The target is the DNA-binding transcriptional regulator YhcF (GntR family) from Burkholderiaceae.

Target sequence: MVPLAIADQMEEAIRDGRLCTGDRLPTQRALADDLGFHLNTINAAFREAARRGLIESRTRRGSVVSATP

Starting nanobody binder, numbered sequentially along the chain: EVQLVESGGGLVQPGGSLRLSCAASGFTFDDHSMSWVRQAPGKGLEWVAVIATGIGYIDYVDSVKGRFTISRDNAKKSLYLQMNSLRAEDTAVYYCARRRRGDYRDVSEDNIVRGQGTLVTVSS

Modelled complex:
Amino acid sequence: MVPLAIADQMEEAIRDGRLCTGDRLPTQRALADDLGFHLNTINAAFREAARRGLIESRTRRGSVVSATP
Amino acid sequence: EVQLVESGGGLVQPGGSLRLSCAASGFTFDDHSMSWVRQAPGKGLEWVAVIATGIGYIDYVDSVKGRFTISRDNAKKSLYLQMNSLRAEDTAVYYCARRRRGDYRDVSEDNIVRGQGTLVTVSS
Repeated sequence: MVPLAIADQMEEAIRDGRLCTGDRLPTQRALADDLGFHLNTINAAFREAARRGLIESRTRRGSVVSATP
Repeated sequence: EVQLVESGGGLVQPGGSLRLSCAASGFTFDDHSMSWVRQAPGKGLEWVAVIATGIGYIDYVDSVKGRFTISRDNAKKSLYLQMNSLRAEDTAVYYCARRRRGDYRDVSEDNIVRGQGTLVTVSS
């Protein structure tokens, strides 16, 4: 599933150091528009990443990488 | 205006490697996912790879997985494609592209902005 694939790759990027604790992510709407995904696909991916402890959902302006490698 | 300038193409033997580069200007490179697209002689455009802004998401067409690596350097406003284990079927003009509309795999001319391309020829 595309949302699981996105979450898997975010996890890999954190493991590889391409995303770091404290990094601010683009907004979900910006990502959906940029990649051509439905907004609900990006939302599902962010919910799964949060469930895994990889990111924290903050305000409506974005999410932040919270995982410690 | 948006400018994308590809380089690094050339003639290489099967099994060889090349590294393509793309210099971007005229837009906020950091805010956009970027793609490589190719066109084999006599064929249409084929999406090759995408690298998203900001979330680490990367995807490849199945035929290049494990052999090609897309990367970007936002400080240099540059996109790269490392191509290893090249095959004759990889022969094509390779374009750096930014999406206009549609799914990132939909690479018709109306859906992307691209440069002039760089020719990669894989031949014995």

All structures and binding outcomes here are computational predictions, and none comes from an experiment.

How does D31Y+S33Q+A52S+Y57F compare with the starting design, the initial reference? In the binder's CDR1, Asp31 grazes the target's Asp34, while Ser33 hydrogen-bonds to it through backbone and side chain. In CDR2, Ala52 rests on target Leu35, and Tyr57 lies against target Ile6, Gln9 and Phe37.

Result: The variant is far inferior by the score and is set aside. It cannot be placed reliably on the target, so its contacts are unknown, and no single substitution can be blamed.

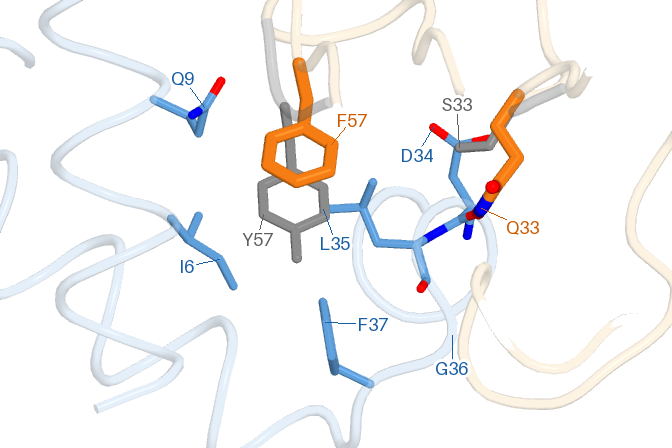
Y57F and S33Q near target Ile6, Gln9, Asp34, Leu35 and Phe37, with old side chains gray, new ones orange and target residues blue. Each close-up shows one of several predicted models, with close polar atoms joined by dashes; the text follows the consensus of the predictions, so the two can differ.

What does H32W+G56F+Y57T+Y104E do? Besides replacing Tyr57, it changes the binder's His32, which brushes target Asp34, and Gly56, which skims target Gln9, Ala13 and Arg18. Tyr104 in CDR3 shares a backbone hydrogen bond with target Leu35 and leans on both that residue and Phe37.

Result: This variant comes out far behind in the prediction, again without a dependable binding geometry. Removing both tyrosine rings from a largely hydrophobic surface may be costly, but the substitutions cannot be separated.

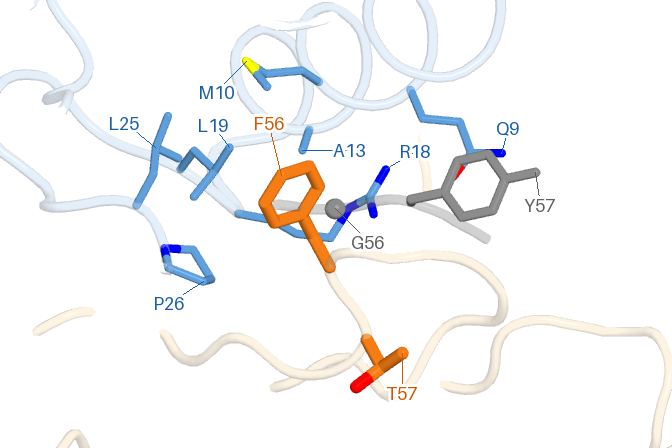
G56F and Y57T beside target Gln9, Met10, Ala13, Arg18 and Leu19.

How does D31W+H32K+R99I+D103Y fare? Binder Asp31 and His32 only graze target Asp34. In CDR3, Arg99 hydrogen-bonds to the backbone of target Asp33 and Asp34 and touches Leu35, while Asp103 sits at the fringe of target Leu35, Gly36 and Phe37.

Result: The modelled interaction gets stronger, and the variant becomes the reference. Trp31 covers target Pro26, Ala30, Leu31 and Asp34, and Tyr103 meets target Phe37, which binder Tyr57 releases. Lys32 stays marginal, and Ile99 makes no lasting contact. Trading carboxylates for aromatic rings plausibly suits these mostly nonpolar patches near an acidic residue, though the gain belongs to the whole set.

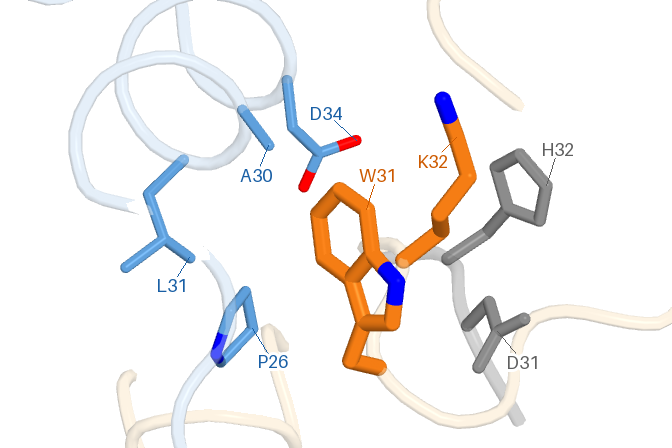
D31W and H32K near target Pro26, Ala30, Leu31 and Asp34, with the old binder laid onto the new pose.

What follows from S33H alone? The binder's Ser33 holds target Asp34 through backbone and side-chain hydrogen bonds.

Result: The substitution is computed to be strongly unfavorable. His33 presses against target Asp34 and Leu35 without those hydrogen bonds, and binder Trp31 loses touch with target Pro26, Ala30 and Asp34. The site probably needs a small hydrogen-bond donor, with a larger residue displacing the loop.

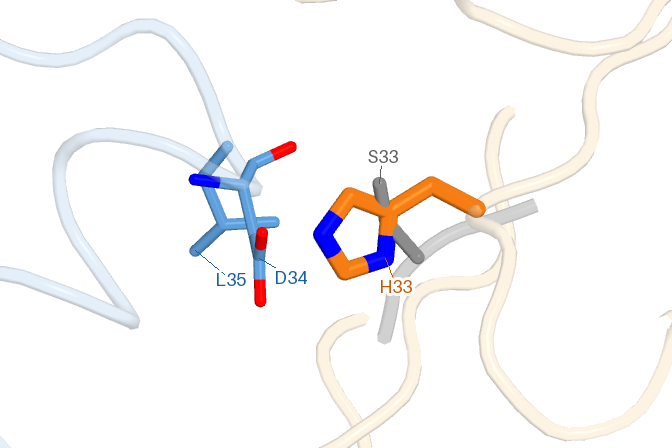
S33H beside target Asp34 and Leu35.

What is the effect of K32S? The binder's Lys32 makes only glancing contact with target Asp34.

Result: The modelled interaction gets much weaker. Ser32 is just as marginal, but neighboring Trp31 pulls away from target Pro26, Ala30 and Asp34. Lysine may help position CDR1 or offer favorable charge near the aspartate; its direct contacts do not explain so large a change.

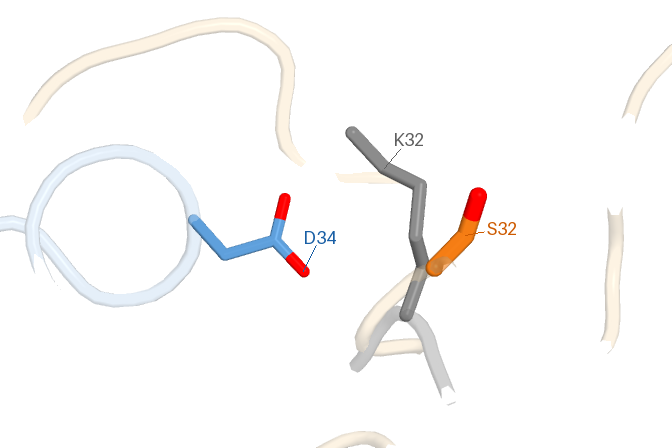
K32S next to target Asp34.

How does G56L compare with the reference? Binder Gly56 lies just within reach of target Gln9, Ala13, Arg18 and Leu19.

Result: By the score, the variant is markedly inferior. Leu56 settles on target Leu19 and binder Tyr57 regains target Phe37, while Trp31 loses target Ala30 and Asp34. Glycine may permit a backbone shape or close approach that a side chain disturbs, even one that finds a hydrophobic partner.

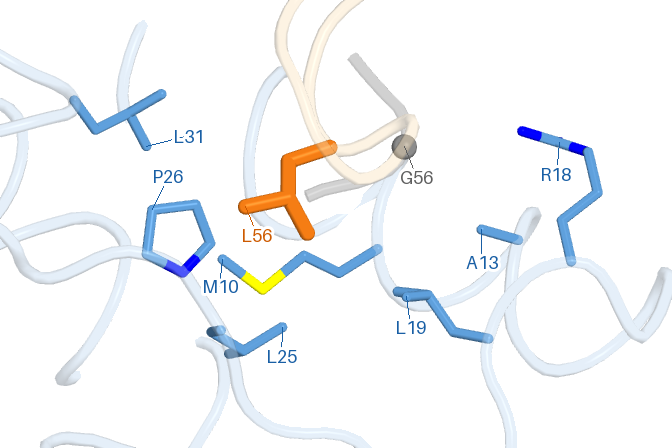
G56L among target Met10, Ala13, Arg18, Leu19 and Leu25.

What happens with Y57N? In the reference, the binder's Tyr57 rests against target Ile6 and Gln9.

Result: The prediction puts this variant far behind and yields no trustworthy placement on the target. A short, polar amide probably cannot replace the broad surface that an aromatic ring presents to the target helix.

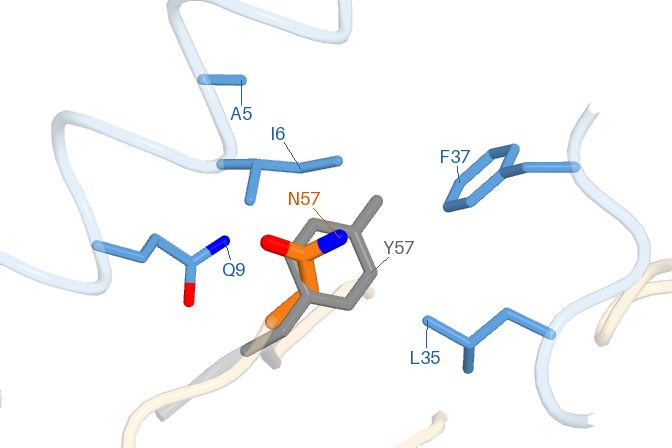
Y57N near target Ile6, Gln9, Leu35 and Phe37, with the variant laid onto the earlier design's pose.

What does F29D change? Phe29 sits in the binder's CDR1 and has no persistent contact with the target.

Result: The substitution is computed to be favorable and is carried into the new reference. Asp29 does not engage the target either, so contacts leave the gain unexplained. An indirect effect on the loop's shape is possible.

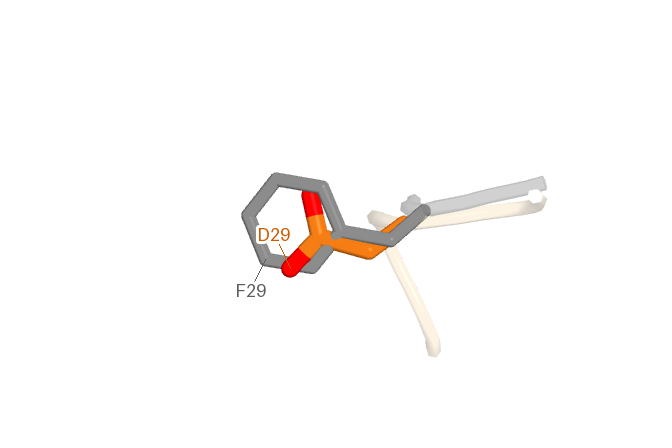
F29D, with no target residue close enough to be drawn.

How does I55W fare? Ile55, in the binder's CDR2, nestles against the hydrophobic target residues Met10, Leu31 and Phe46.

Result: The variant is inferior by a wide margin in the score. Trp55 keeps target Met10 and Leu31 but reaches Ile6 instead of Phe46, and target Leu35 exchanges binder Ala52 for Tyr57. The large, flat indole likely fits this recess less well than a compact branched chain.

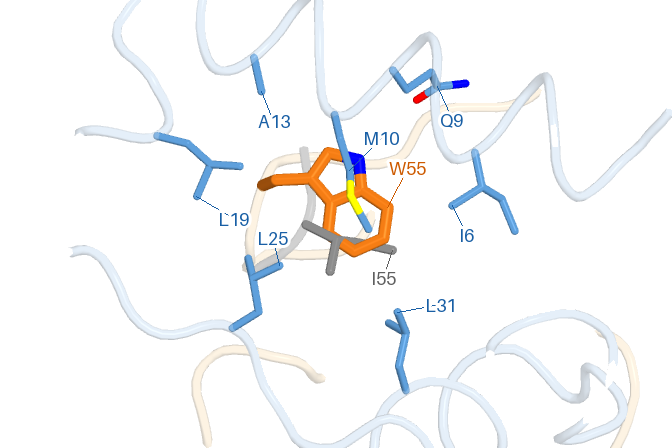
I55W among target Ile6, Met10, Leu19, Leu25 and Leu31.

What is the outcome of A52N? The methyl group of binder Ala52 lies against target Leu35.

Result: This variant comes out ahead in the prediction and takes over as the reference. Asn52 hydrogen-bonds to target Asp34, and binder Tyr57 picks up target Leu35. The likely benefit is another donor for the carboxylate while the leucine stays covered.

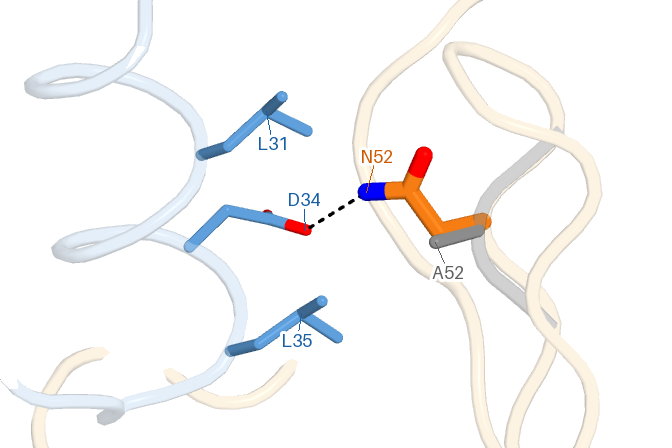
A52N beside target Leu31, Asp34 and Leu35.

What does Y57F do on its own? Binder Tyr57 now spans target Ile6, Gln9, Leu35 and Phe37.

Result: The modelled interaction is essentially unchanged, and the reference keeps tyrosine. Phe57 retains target Ile6, Leu35 and Phe37 but gives up Gln9. This suggests that the ring does most of the work and the hydroxyl is dispensable.

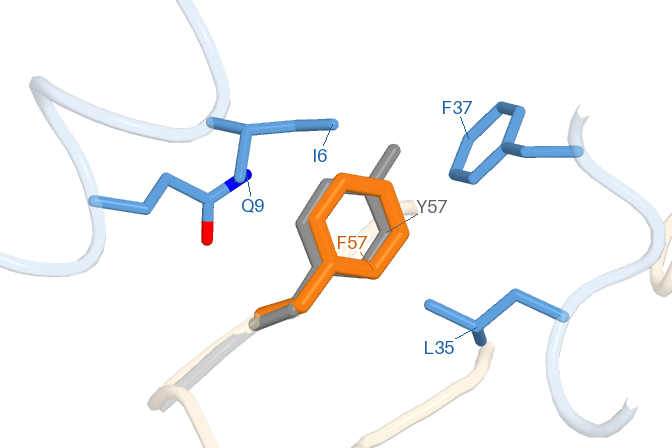
Y57F against target Ile6, Gln9, Leu35 and Phe37.

How does Y57T compare? It replaces the same binder tyrosine, in contact with target Ile6, Gln9, Leu35 and Phe37.

Result: The change is computed to be unfavorable. Thr57 touches and hydrogen-bonds to target Gln9 but leaves the hydrophobic partners behind. The new bond apparently does not repay the lost packing, in keeping with phenylalanine being tolerated here and asparagine faring poorly.

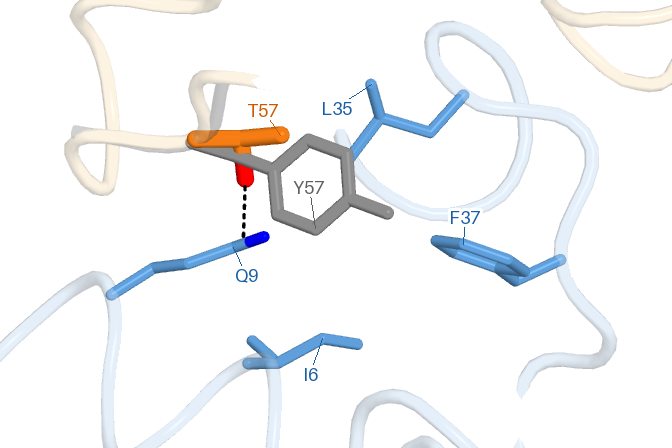
Y57T against target Ile6, Gln9, Leu35 and Phe37.

What comes of K32R+G54M+G56L+Y103M? In this reference, binder Lys32 leans on target Asp34 and Tyr103 on target Phe37. Binder Gly54 skirts target Leu19, Leu25 and Pro26, and Gly56 skirts target Gln9, Ala13, Arg18 and Leu19.

Result: The modelled interaction gets far weaker. Arg32 forms a salt bridge with target Asp34, Met54 reaches target Leu25 and Pro26, Leu56 meets target Ala13 and Arg18, and Met103 keeps target Phe37. However, binder Ile55 loses target Phe46. Added bulk on either side may unseat the isoleucine, and G56L is a suspect because it is also unfavorable alone.

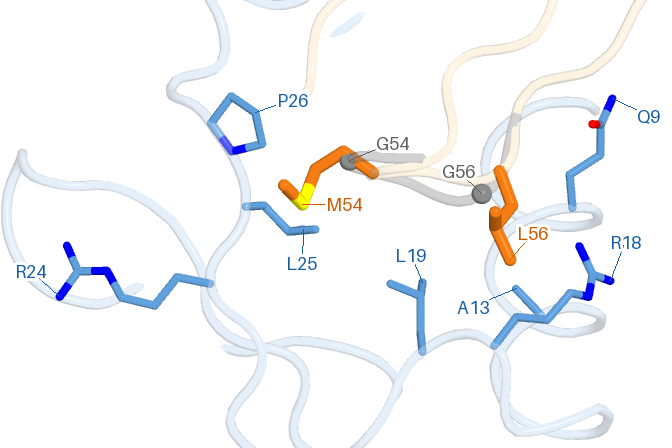
G54M and G56L near target Ala13, Arg18, Leu19, Leu25 and Pro26.

What is the effect of G56D? Binder Gly56 has only faint contact with target Gln9, Ala13, Arg18 and Leu19.

Result: The variant falls far behind in the prediction. Asp56 finds no stable partner, not even target Arg18, and binder Ile55 again loses target Phe46. Since both a hydrophobic and a charged replacement do poorly, the position probably depends on glycine's small size or backbone freedom.

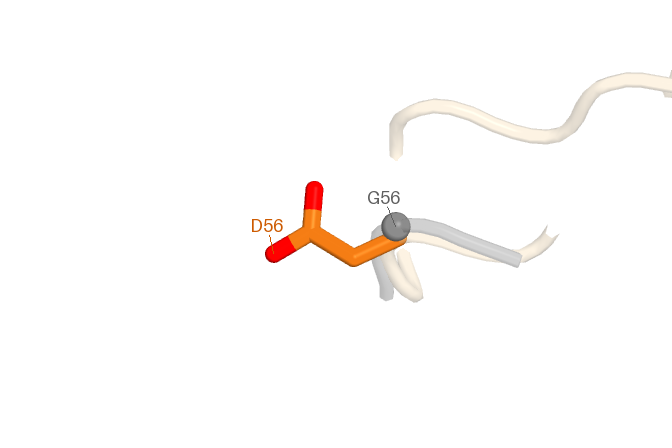
G56D with the old binder laid onto the new pose and no target residue near enough to be drawn.

How does K32H+T53L+G54Y+I58Q fare? Binder Lys32 rests on target Asp34, Thr53 grazes target Leu19, and Gly54 brushes target Leu19, Leu25 and Pro26. The backbone of binder Ile58 hydrogen-bonds to target Gln9.

Result: The combination is inferior by the score. Tyr54 meets target Pro26, Leu53 stays peripheral, and Gln58 preserves the backbone bond. His32 hardly reaches target Asp34, and Trp31 shifts from target Ala30, Leu31 and Asp34 toward Leu25. CDR1 may be less well seated, but the responsible substitution is not isolated.

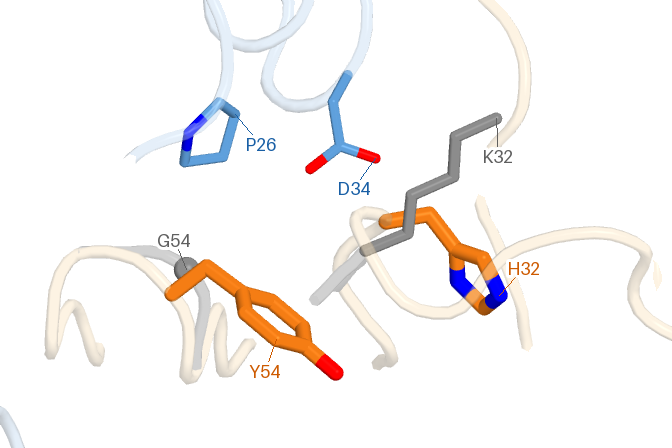
G54Y and K32H near target Pro26 and Asp34.

What happens with W31D, which restores the starting residue? Binder Trp31 covers target Pro26, Ala30, Leu31 and Asp34.

Result: The variant is about level in the prediction, and the reference stands. Asp31 touches only target Pro26, and binder Lys32 no longer rests on target Asp34. The tryptophan's broad contact therefore seems to add little in this background. Its displacement in earlier variants may be a symptom of a shifted binder more than the cause of their decline.

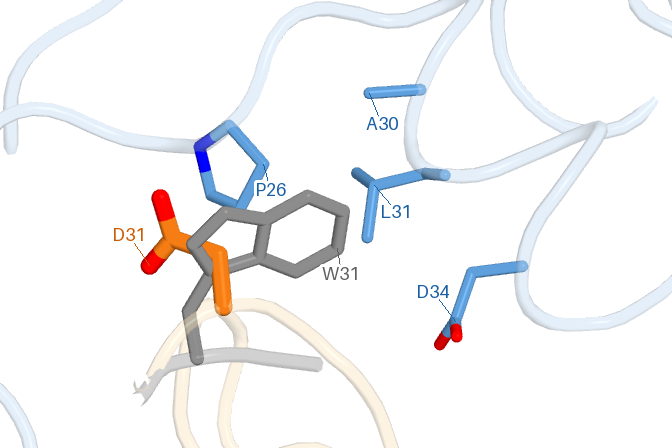
W31D beside target Pro26, Ala30, Leu31 and Asp34.

The best design overall carries F29D+D31W+H32K+A52N+R99I+D103Y. It is far superior to the start by the score, and its interface is predicted with confidence.

Final sequence: EVQLVESGGGLVQPGGSLRLSCAASGFTDDWKSMSWVRQAPGKGLEWVAVINTGIGYIDYVDSVKGRFTISRDNAKKSLYLQMNSLRAEDTAVYYCARIRRGYYRDVSEDNIVRGQGTLVTVSS

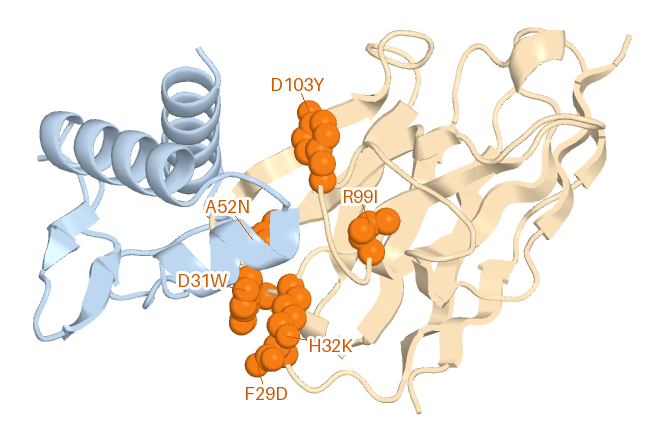
The whole final complex, with the target pale blue, the binder pale orange and side chains that differ from the start as orange spheres.

Against this target, the predictions favor a binder that surrounds target Asp34 with compact hydrogen-bond donors, Ser33 and Asn52, with Lys32 alongside. They also favor a branched aliphatic residue at binder position 55 for target Met10, Leu31 and Phe46, glycine at 56, and tyrosine or phenylalanine at 57 for target Ile6, Leu35 and Phe37.

Binder Tyr103 and Tyr104 add aromatic cover over target Phe37, and the backbones of binder Ile58 and Tyr104 bond to target Gln9 and Leu35 respectively, although no variant tests these positions alone. Binder Asp29 is favored without touching the target, while position 31 accepts either tryptophan or aspartate.

The changes to avoid in the binder, according to the predictions, are bulk at 33, serine at 32, tryptophan at 55, a side chain at 56 and a small polar residue at 57. New contacts at the rim are not favored when they come at the expense of the existing fit.